Client: What surface of the target does the binder cover?

Consultant: The target is bacterial ribosome hibernation promoting factor, and the starting nanobody covers an exposed strand, the loop leading into it and an adjacent arginine-rich helix. All structures and binding effects here are computed estimates that experiments would have to confirm.

Client: Here is the target: MNLQIQSHDFALTEGLRQHVETRLACALNHGQEVVTRIVVRLADVNGPRGGEDKSCSIEVRIKGAPALVVEDTQSDLYVAVDRASGRIGRTLDRYLARRREAAMPAASQQPSPAEERP

And the starting nanobody, numbered sequentially along its chain: QVQLQESGGGTVQPGGSLKLSCSAAPELFRRSHFFGWFRQAPGQEREFVAGILMRGDTTYYADSVKGRFTISRDNAMNAVYLQMNSVKAEDTAVYYCAAPREGVLVGLVDPGYYWGQGTQVTVSS

A model of the two together, with the target as the first chain:
Amino acid sequence: MNLQIQSHDFALTEGLRQHVETRLACALNHGQEVVTRIVVRLADVNGPRGGEDKSCSIEVRIKGAPALVVEDTQSDLYVAVDRASGRIGRTLDRYLARRREAAMPAASQQPSPAEERP
Amino acid sequence: QVQLQESGGGTVQPGGSLKLSCSAAPELFRRSHFFGWFRQAPGQEREFVAGILMRGDTTYYADSVKGRFTISRDNAMNAVYLQMNSVKAEDTAVYYCAAPREGVLVGLVDPGYYWGQGTQVTVSS
């Protein structure tokens, strides 16, 4: 997996880099065969959320598939990383489950760009 | 329980314009990082049209609408818009607004999203 960590308007400390790497390794562990690229964007933003101004955005590129995107904004950047990592892990799980279902025989087959809905 | 509600649909002639609105519940609008527009023509599957990441200015468009449709938002109104220009007969569909519960699969329909009830757009000559 190709991991890129970007920081906007602050220096990326070694401690924060290692935290991101550890959390993403855990969150994406069972998707390593399909994940091709990970981009993490860390920012100190002035948001309308009253002091929640640290954001973590995670974009995961999947072989032959849509991008997975999550974002979390908190007052503490480490917390934002933890929560975004949890979200991306659960989002990957949903994608992998849909991918397994799409590989089933024709009676349950789903169209390529969209999943059929009841 | 209404989380998303679309409006602004109607009949428009080919080459004309129409603006759709998606009104979101305030809590959903504040916490969602993405809103998308989808559409479904009769007898066809729902497909992605356009999406916006709420932090920053990143937008996504299906190839069939790129250059003709523009997604935007109004934070004060808790609303997301779809400006439809140069419309074609193939744009006839029910248009849906959606927001993810967790993360977004860009360009893919996810039945687990919050979905609006839809608004009909009919392009007729």

Substitutions are always in the binder, and the baseline is the best design so far. How does a variant with methionine in place of Leu53, asparagine in place of Asp110 and alanine in place of Pro111 rank against the start?

Consultant: The start is predicted to bind far more strongly. Its CDR3 Asp110 forms a salt bridge with target Arg94, which neutral asparagine cannot keep. The variant has no reliable pose, though, so the cause is uncertain.

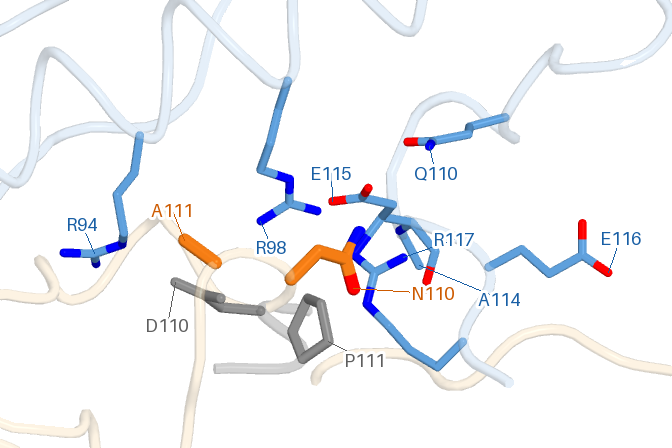
Asparagine 110 and alanine 111 overlaid on the earlier pose near target Arg94 and Arg98, with old side chains gray, new ones orange and target residues blue. In every panel, a dashed line is a polar contact in that particular model; a bond that most other predictions lack is treated as absent in the text.

Client: Is valine in place of Leu105, with serine in place of Val106, worthwhile?

Consultant: Probably not; predicted binding falls sharply, with no dependable pose. In the baseline, Leu105 rests against target Leu68, Thr91 and Arg98, while Val106 pairs backbones with target Ala67. Either change could disturb this stretch of CDR3.

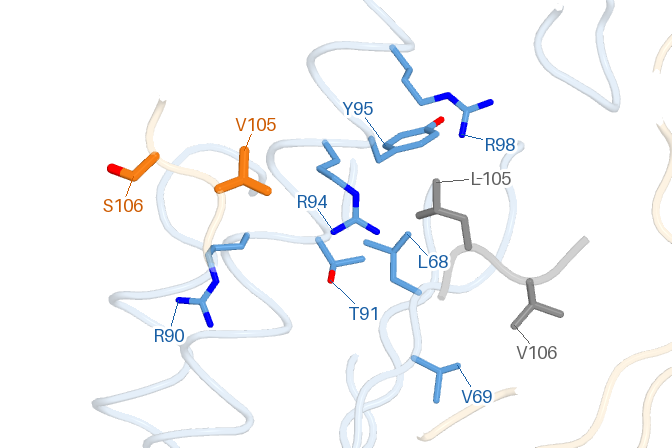
Valine 105 and serine 106 overlaid on the earlier pose near target Leu68 and Thr91.

Client: Do arginine in place of Met54, valine in place of Arg55 and phenylalanine in place of Gly56 make the binder stickier?

Consultant: Yes, it is predicted to be stickier, and this becomes the baseline. Valine gives up a salt bridge to target Glu71 but hydrogen-bonds to it through the backbone; Arg54 only grazes the target. Where glycine had no steady contact, Phe56 spreads across the target's sheet, including Arg41, Leu42, Ala43 and Ser57. The pose shifts, and binder Tyr60 gains a hydrogen bond to target Glu59. Burying the ring plausibly helps, though these CDR2 changes share the credit.

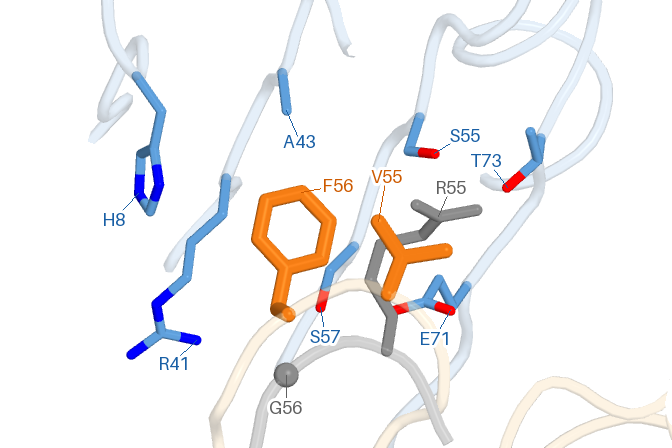
Phenylalanine 56 and valine 55 with target Arg41, Ala43, Ser57 and Glu71.

Client: Would leucine in place of Phe56, with aspartate in place of Glu102, bind less well?

Consultant: Yes, less well in the prediction. Asp102 keeps the salt bridge to target Arg90 and adds another to Arg87, but Leu56 retains only target Arg41. Losing the ring's broad coverage seems the likelier cause.

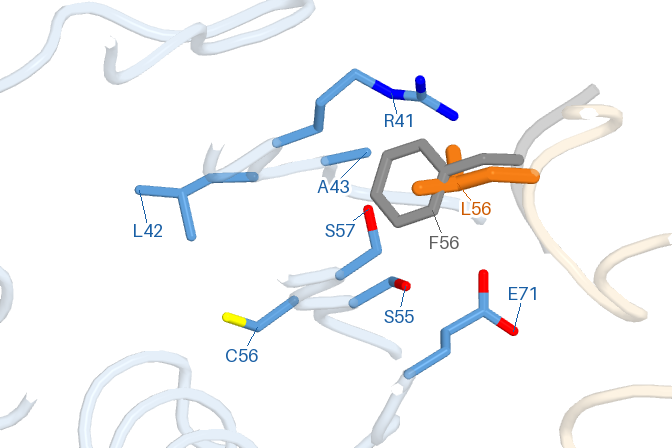
Leucine 56 with target Arg41, Ala43 and Ser57.

Client: How do phenylalanine in place of His33 and glutamate in place of Asp110 rank?

Consultant: The variant appears stronger in the model, and both carry forward. In CDR1, histidine touched only target Glu71, whereas phenylalanine lies along Val69, Val70 and Glu71, suggesting that this strand suits a nonpolar ring. Glu110 preserves the salt bridge to target Arg94.

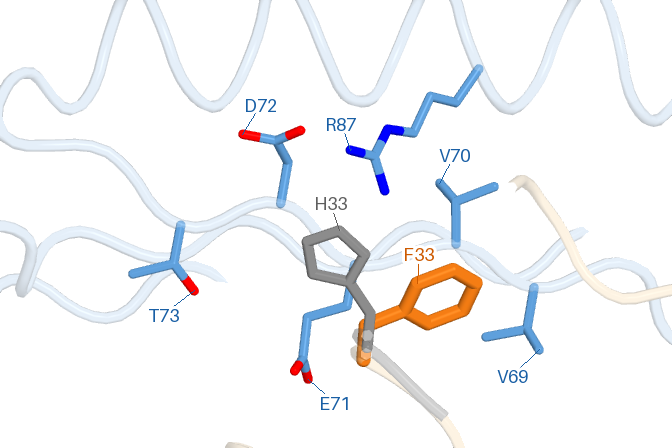
Phenylalanine 33 with target Val69, Val70 and Glu71.

Client: Is serine in place of Gly107, with aspartate in place of Pro111, worth having?

Consultant: Probably not; a large loss is predicted, without a trustworthy pose. Neither original residue steadily touches the target, so contacts don't explain it. Glycine and proline may both shape the loop.

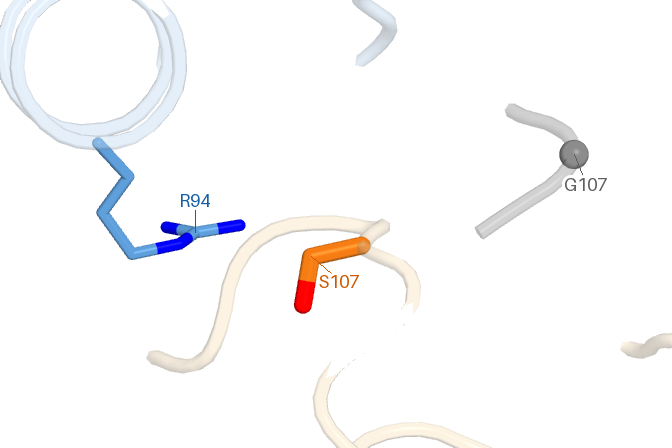
Serine 107 overlaid on the earlier pose near target Arg94.

Client: Is the binder stickier with valine in place of Leu105, serine in place of Gly107 and aspartate in place of Pro111?

Consultant: No, it is predicted to be far less sticky. Val105 keeps target Leu68 but loses Thr91 and Tyr95, Ser107 meets target Pro66, and Asp111 finds no partner. Binder Gly103 also loses its hydrogen bond to target Arg94, suggesting a displaced loop.

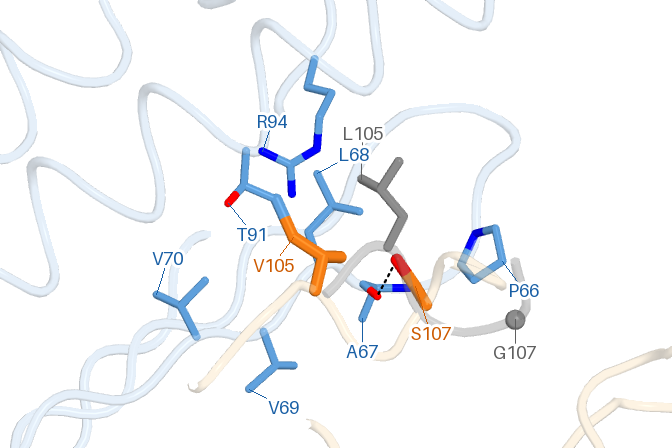
Valine 105 and serine 107 with target Pro66, Leu68 and Thr91.

Client: Would serine in place of Arg54, glutamate in place of Leu105 and phenylalanine in place of Leu108 bind less well?

Consultant: Yes, far less well by prediction. The binder moves elsewhere, with Glu105 pairing with target Arg23, Ser54 meeting Asn29 and Phe108 meeting Gln18. A charge probably fits poorly in leucine's former niche between target Leu68 and Tyr95.

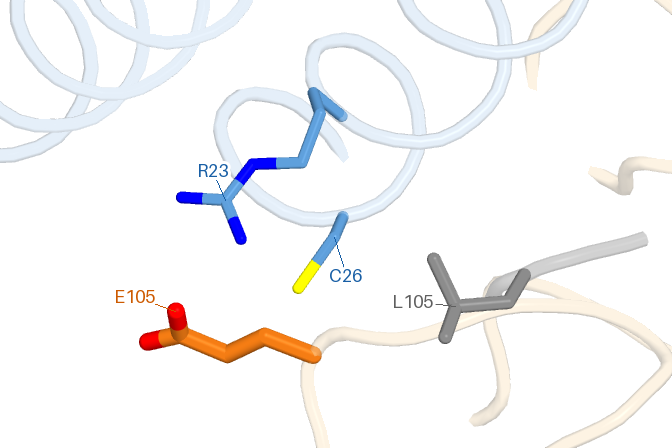
Glutamate 105 with target Arg23 and Cys26, the old binder overlaid on the new pose.

Client: How do histidine in place of Phe33, glycine in place of Arg54 and proline in place of Val109 rank?

Consultant: The baseline is expected to bind much more strongly. His33 hydrogen-bonds to target Glu71's backbone but loses Val69 and Val70, and binder Phe56 loses part of its footprint. Positions 54 and 109 make only glancing contact before and after, so any effect there is probably indirect.

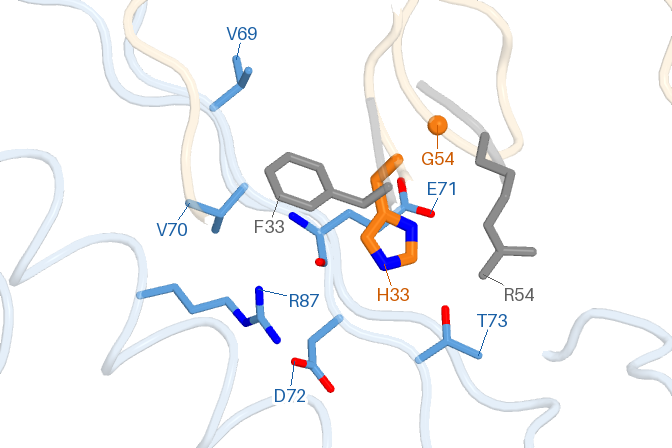
Histidine 33 and glycine 54 with target Val69, Val70 and Glu71.

Client: Are isoleucine in place of Arg54, tyrosine in place of Phe56 and leucine in place of Tyr60 worthwhile?

Consultant: Probably not; predicted binding drops steeply. Ile54 makes no steady contact, Tyr56 keeps only target Arg41, and Leu60 cannot hydrogen-bond to target Glu59. The hydroxyl at 56 may not fit, though nothing isolates it.

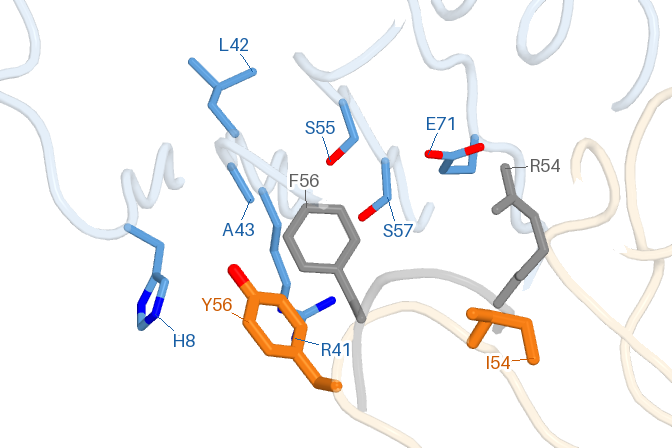
Tyrosine 56 and isoleucine 54 with target Arg41, Ser57 and Glu71.

Client: Do valine in place of Leu105 and serine in place of Gly107 alone make it stickier?

Consultant: No, much less sticky in the model, and no pose is convincing. Ser107 recurs in these heavy losses, perhaps because the loop needs backbone angles that favor glycine.

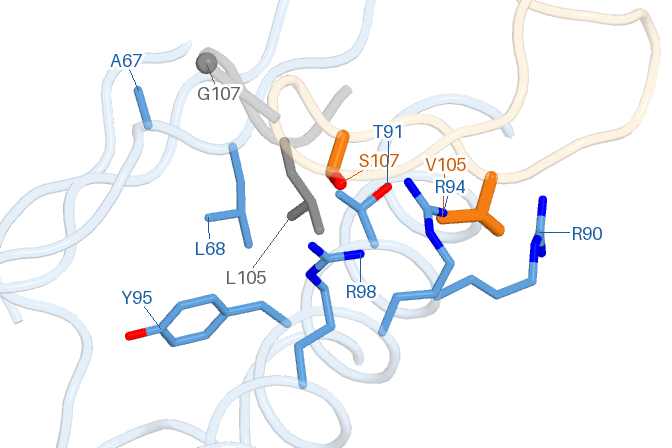
Valine 105 and serine 107 overlaid on the earlier pose near target Leu68 and Tyr95.

Client: Would tyrosine in place of Leu105, with asparagine in place of Leu108, bind less well?

Consultant: Yes, a large loss is predicted, with the pose unresolved. Tyrosine may crowd the niche beside target Leu68, while polar asparagine replaces a leucine that rested on target Pro66 and Arg98.

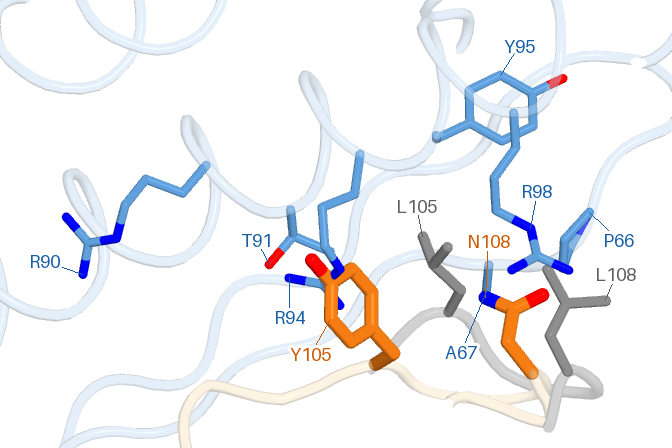
Tyrosine 105 and asparagine 108 overlaid on the earlier pose near target Pro66, Tyr95 and Arg98.

Client: How do tyrosine in place of Phe33 and valine in place of Tyr60 rank?

Consultant: The baseline is far stronger in the prediction, and the variant has no reliable placement. Valine cannot supply the hydrogen bond to target Glu59, and a hydroxyl at 33 might disrupt packing along the strand.

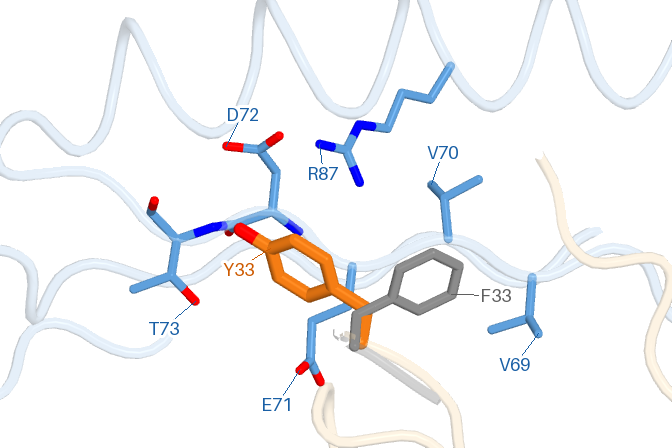
Tyrosine 33 overlaid on the earlier pose near target Val69, Val70 and Glu71.

Client: Is tyrosine in place of Phe34, with threonine in place of Val55, worth it?

Consultant: Not for binding; no change is expected, so the baseline stays. Position 34 loses contact with target Val69, while Thr55 trades packing for a hydrogen bond from its side chain to target Glu71. The effects may be small or may cancel.

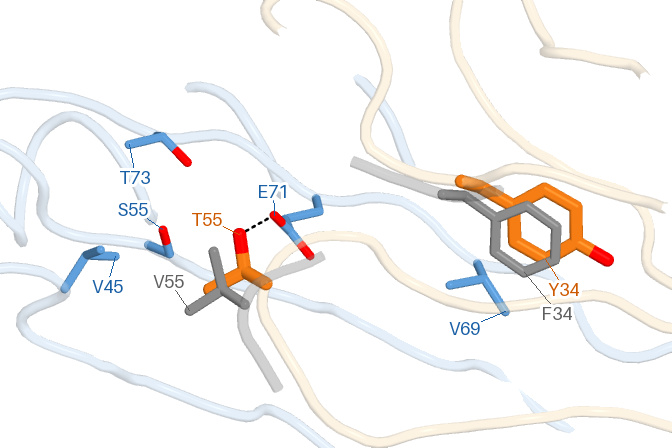
Threonine 55 and tyrosine 34 with target Val69 and Glu71.

Client: Do methionine in place of Leu53 and serine in place of Val104 make it stickier?

Consultant: No, it is predicted to be less sticky. Methionine keeps leucine's contacts with target Val69 and Glu71. Ser104 still pairs backbones with Val69 but no longer packs against it, and serine's weaker preference for strands may also matter.

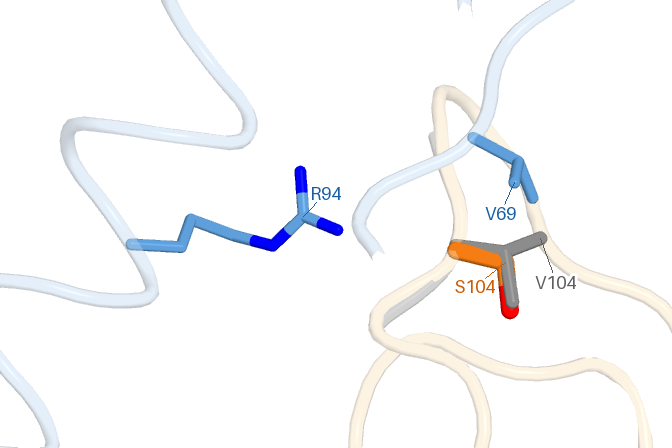
Serine 104 with target Val69 and Arg94.

Client: Would aspartate in place of Pro111, with tyrosine in place of Gly112, bind less well?

Consultant: No, it is predicted to bind better and becomes the baseline. Unlike proline, Asp111 forms salt bridges with target Arg94 and Arg98, while binder Glu110 lets go of Arg94. Tyr112, like glycine, makes no steady contact. The acid seems well placed here; its earlier losses all included Ser107.

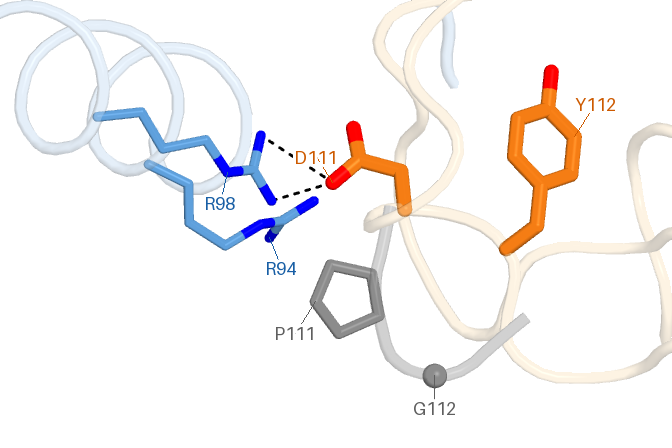
Aspartate 111 and tyrosine 112 with target Arg94 and Arg98, the old binder overlaid on the new pose.

Client: How do isoleucine in place of Thr58 and valine in place of Leu105 rank?

Consultant: The variant appears stronger in the model, and both are kept. Ile58 packs against target Arg41, which threonine only brushed. Val105 retains leucine's contacts with target Pro66, Leu68 and Tyr95. Valine therefore seems acceptable in this loop, and its earlier losses may reflect the accompanying serines.

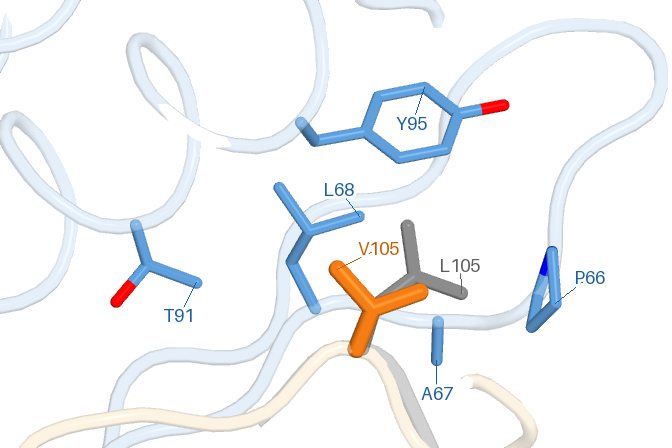
Valine 105 with target Pro66, Leu68 and Tyr95.

Client: Is leucine in place of Phe56, with tryptophan in place of Val104, worthwhile?

Consultant: Probably not; a steep fall is predicted. Trp104 keeps the backbone pairing with target Val69 and packs against it, but Leu56 loses target Leu42, Ser55, Ser57 and Glu71. Leucine again covers less sheet, though tryptophan's bulk may contribute.

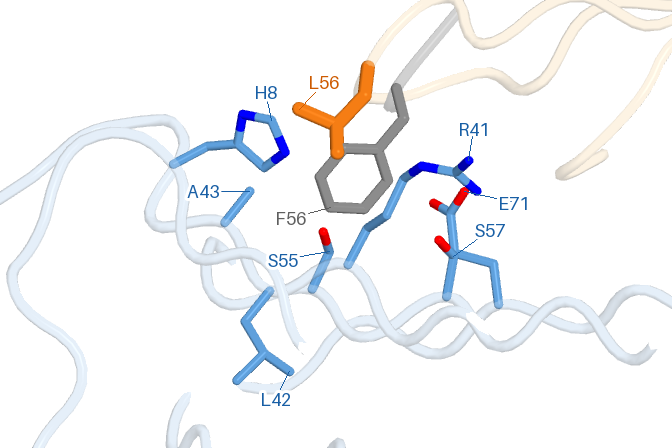
Leucine 56 with target His8, Arg41, Ala43 and Ser57.

Client: Which design is best overall?

Consultant: The baseline that gained Ile58 and Val105, with a confidently modelled interface and far better predicted binding than the start: QVQLQESGGGTVQPGGSLKLSCSAAPELFRRSFFFGWFRQAPGQEREFVAGILRVFDITYYADSVKGRFTISRDNAMNAVYLQMNSVKAEDTAVYYCAAPREGVVVGLVEDYYYWGQGTQVTVSS

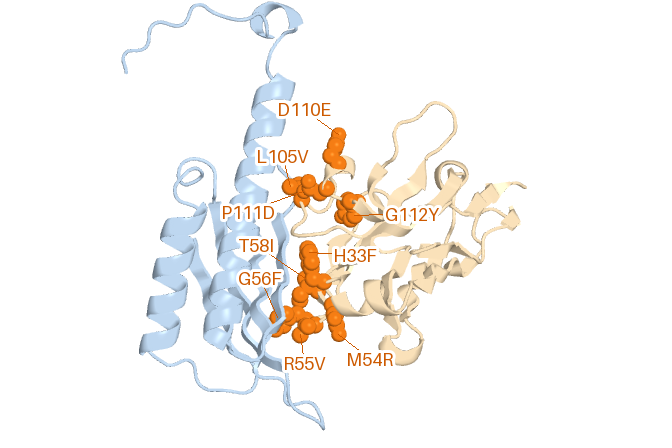
The final complex, with the target pale blue, the binder pale orange and side chains differing from the start as orange spheres.

Client: What does this target want from a binder?

Consultant: The predictions favor nonpolar cover on its sheet: phenylalanine at binder position 56 over target Arg41 to Ala43, phenylalanine at 33 along target Val69 to Glu71, and isoleucine at 58, with Tyr60 hydrogen-bonding to target Glu59. They favor valines at 104 and 106 pairing backbones with target Val69 and Ala67, leucine or valine at 105, and acids at 102 and 111 facing the helix's arginines.

They disfavor leucine or tyrosine at 56, charge or a large ring at 105, serine at 107 and losing Tyr60, although each of those lessons rests on combined substitutions.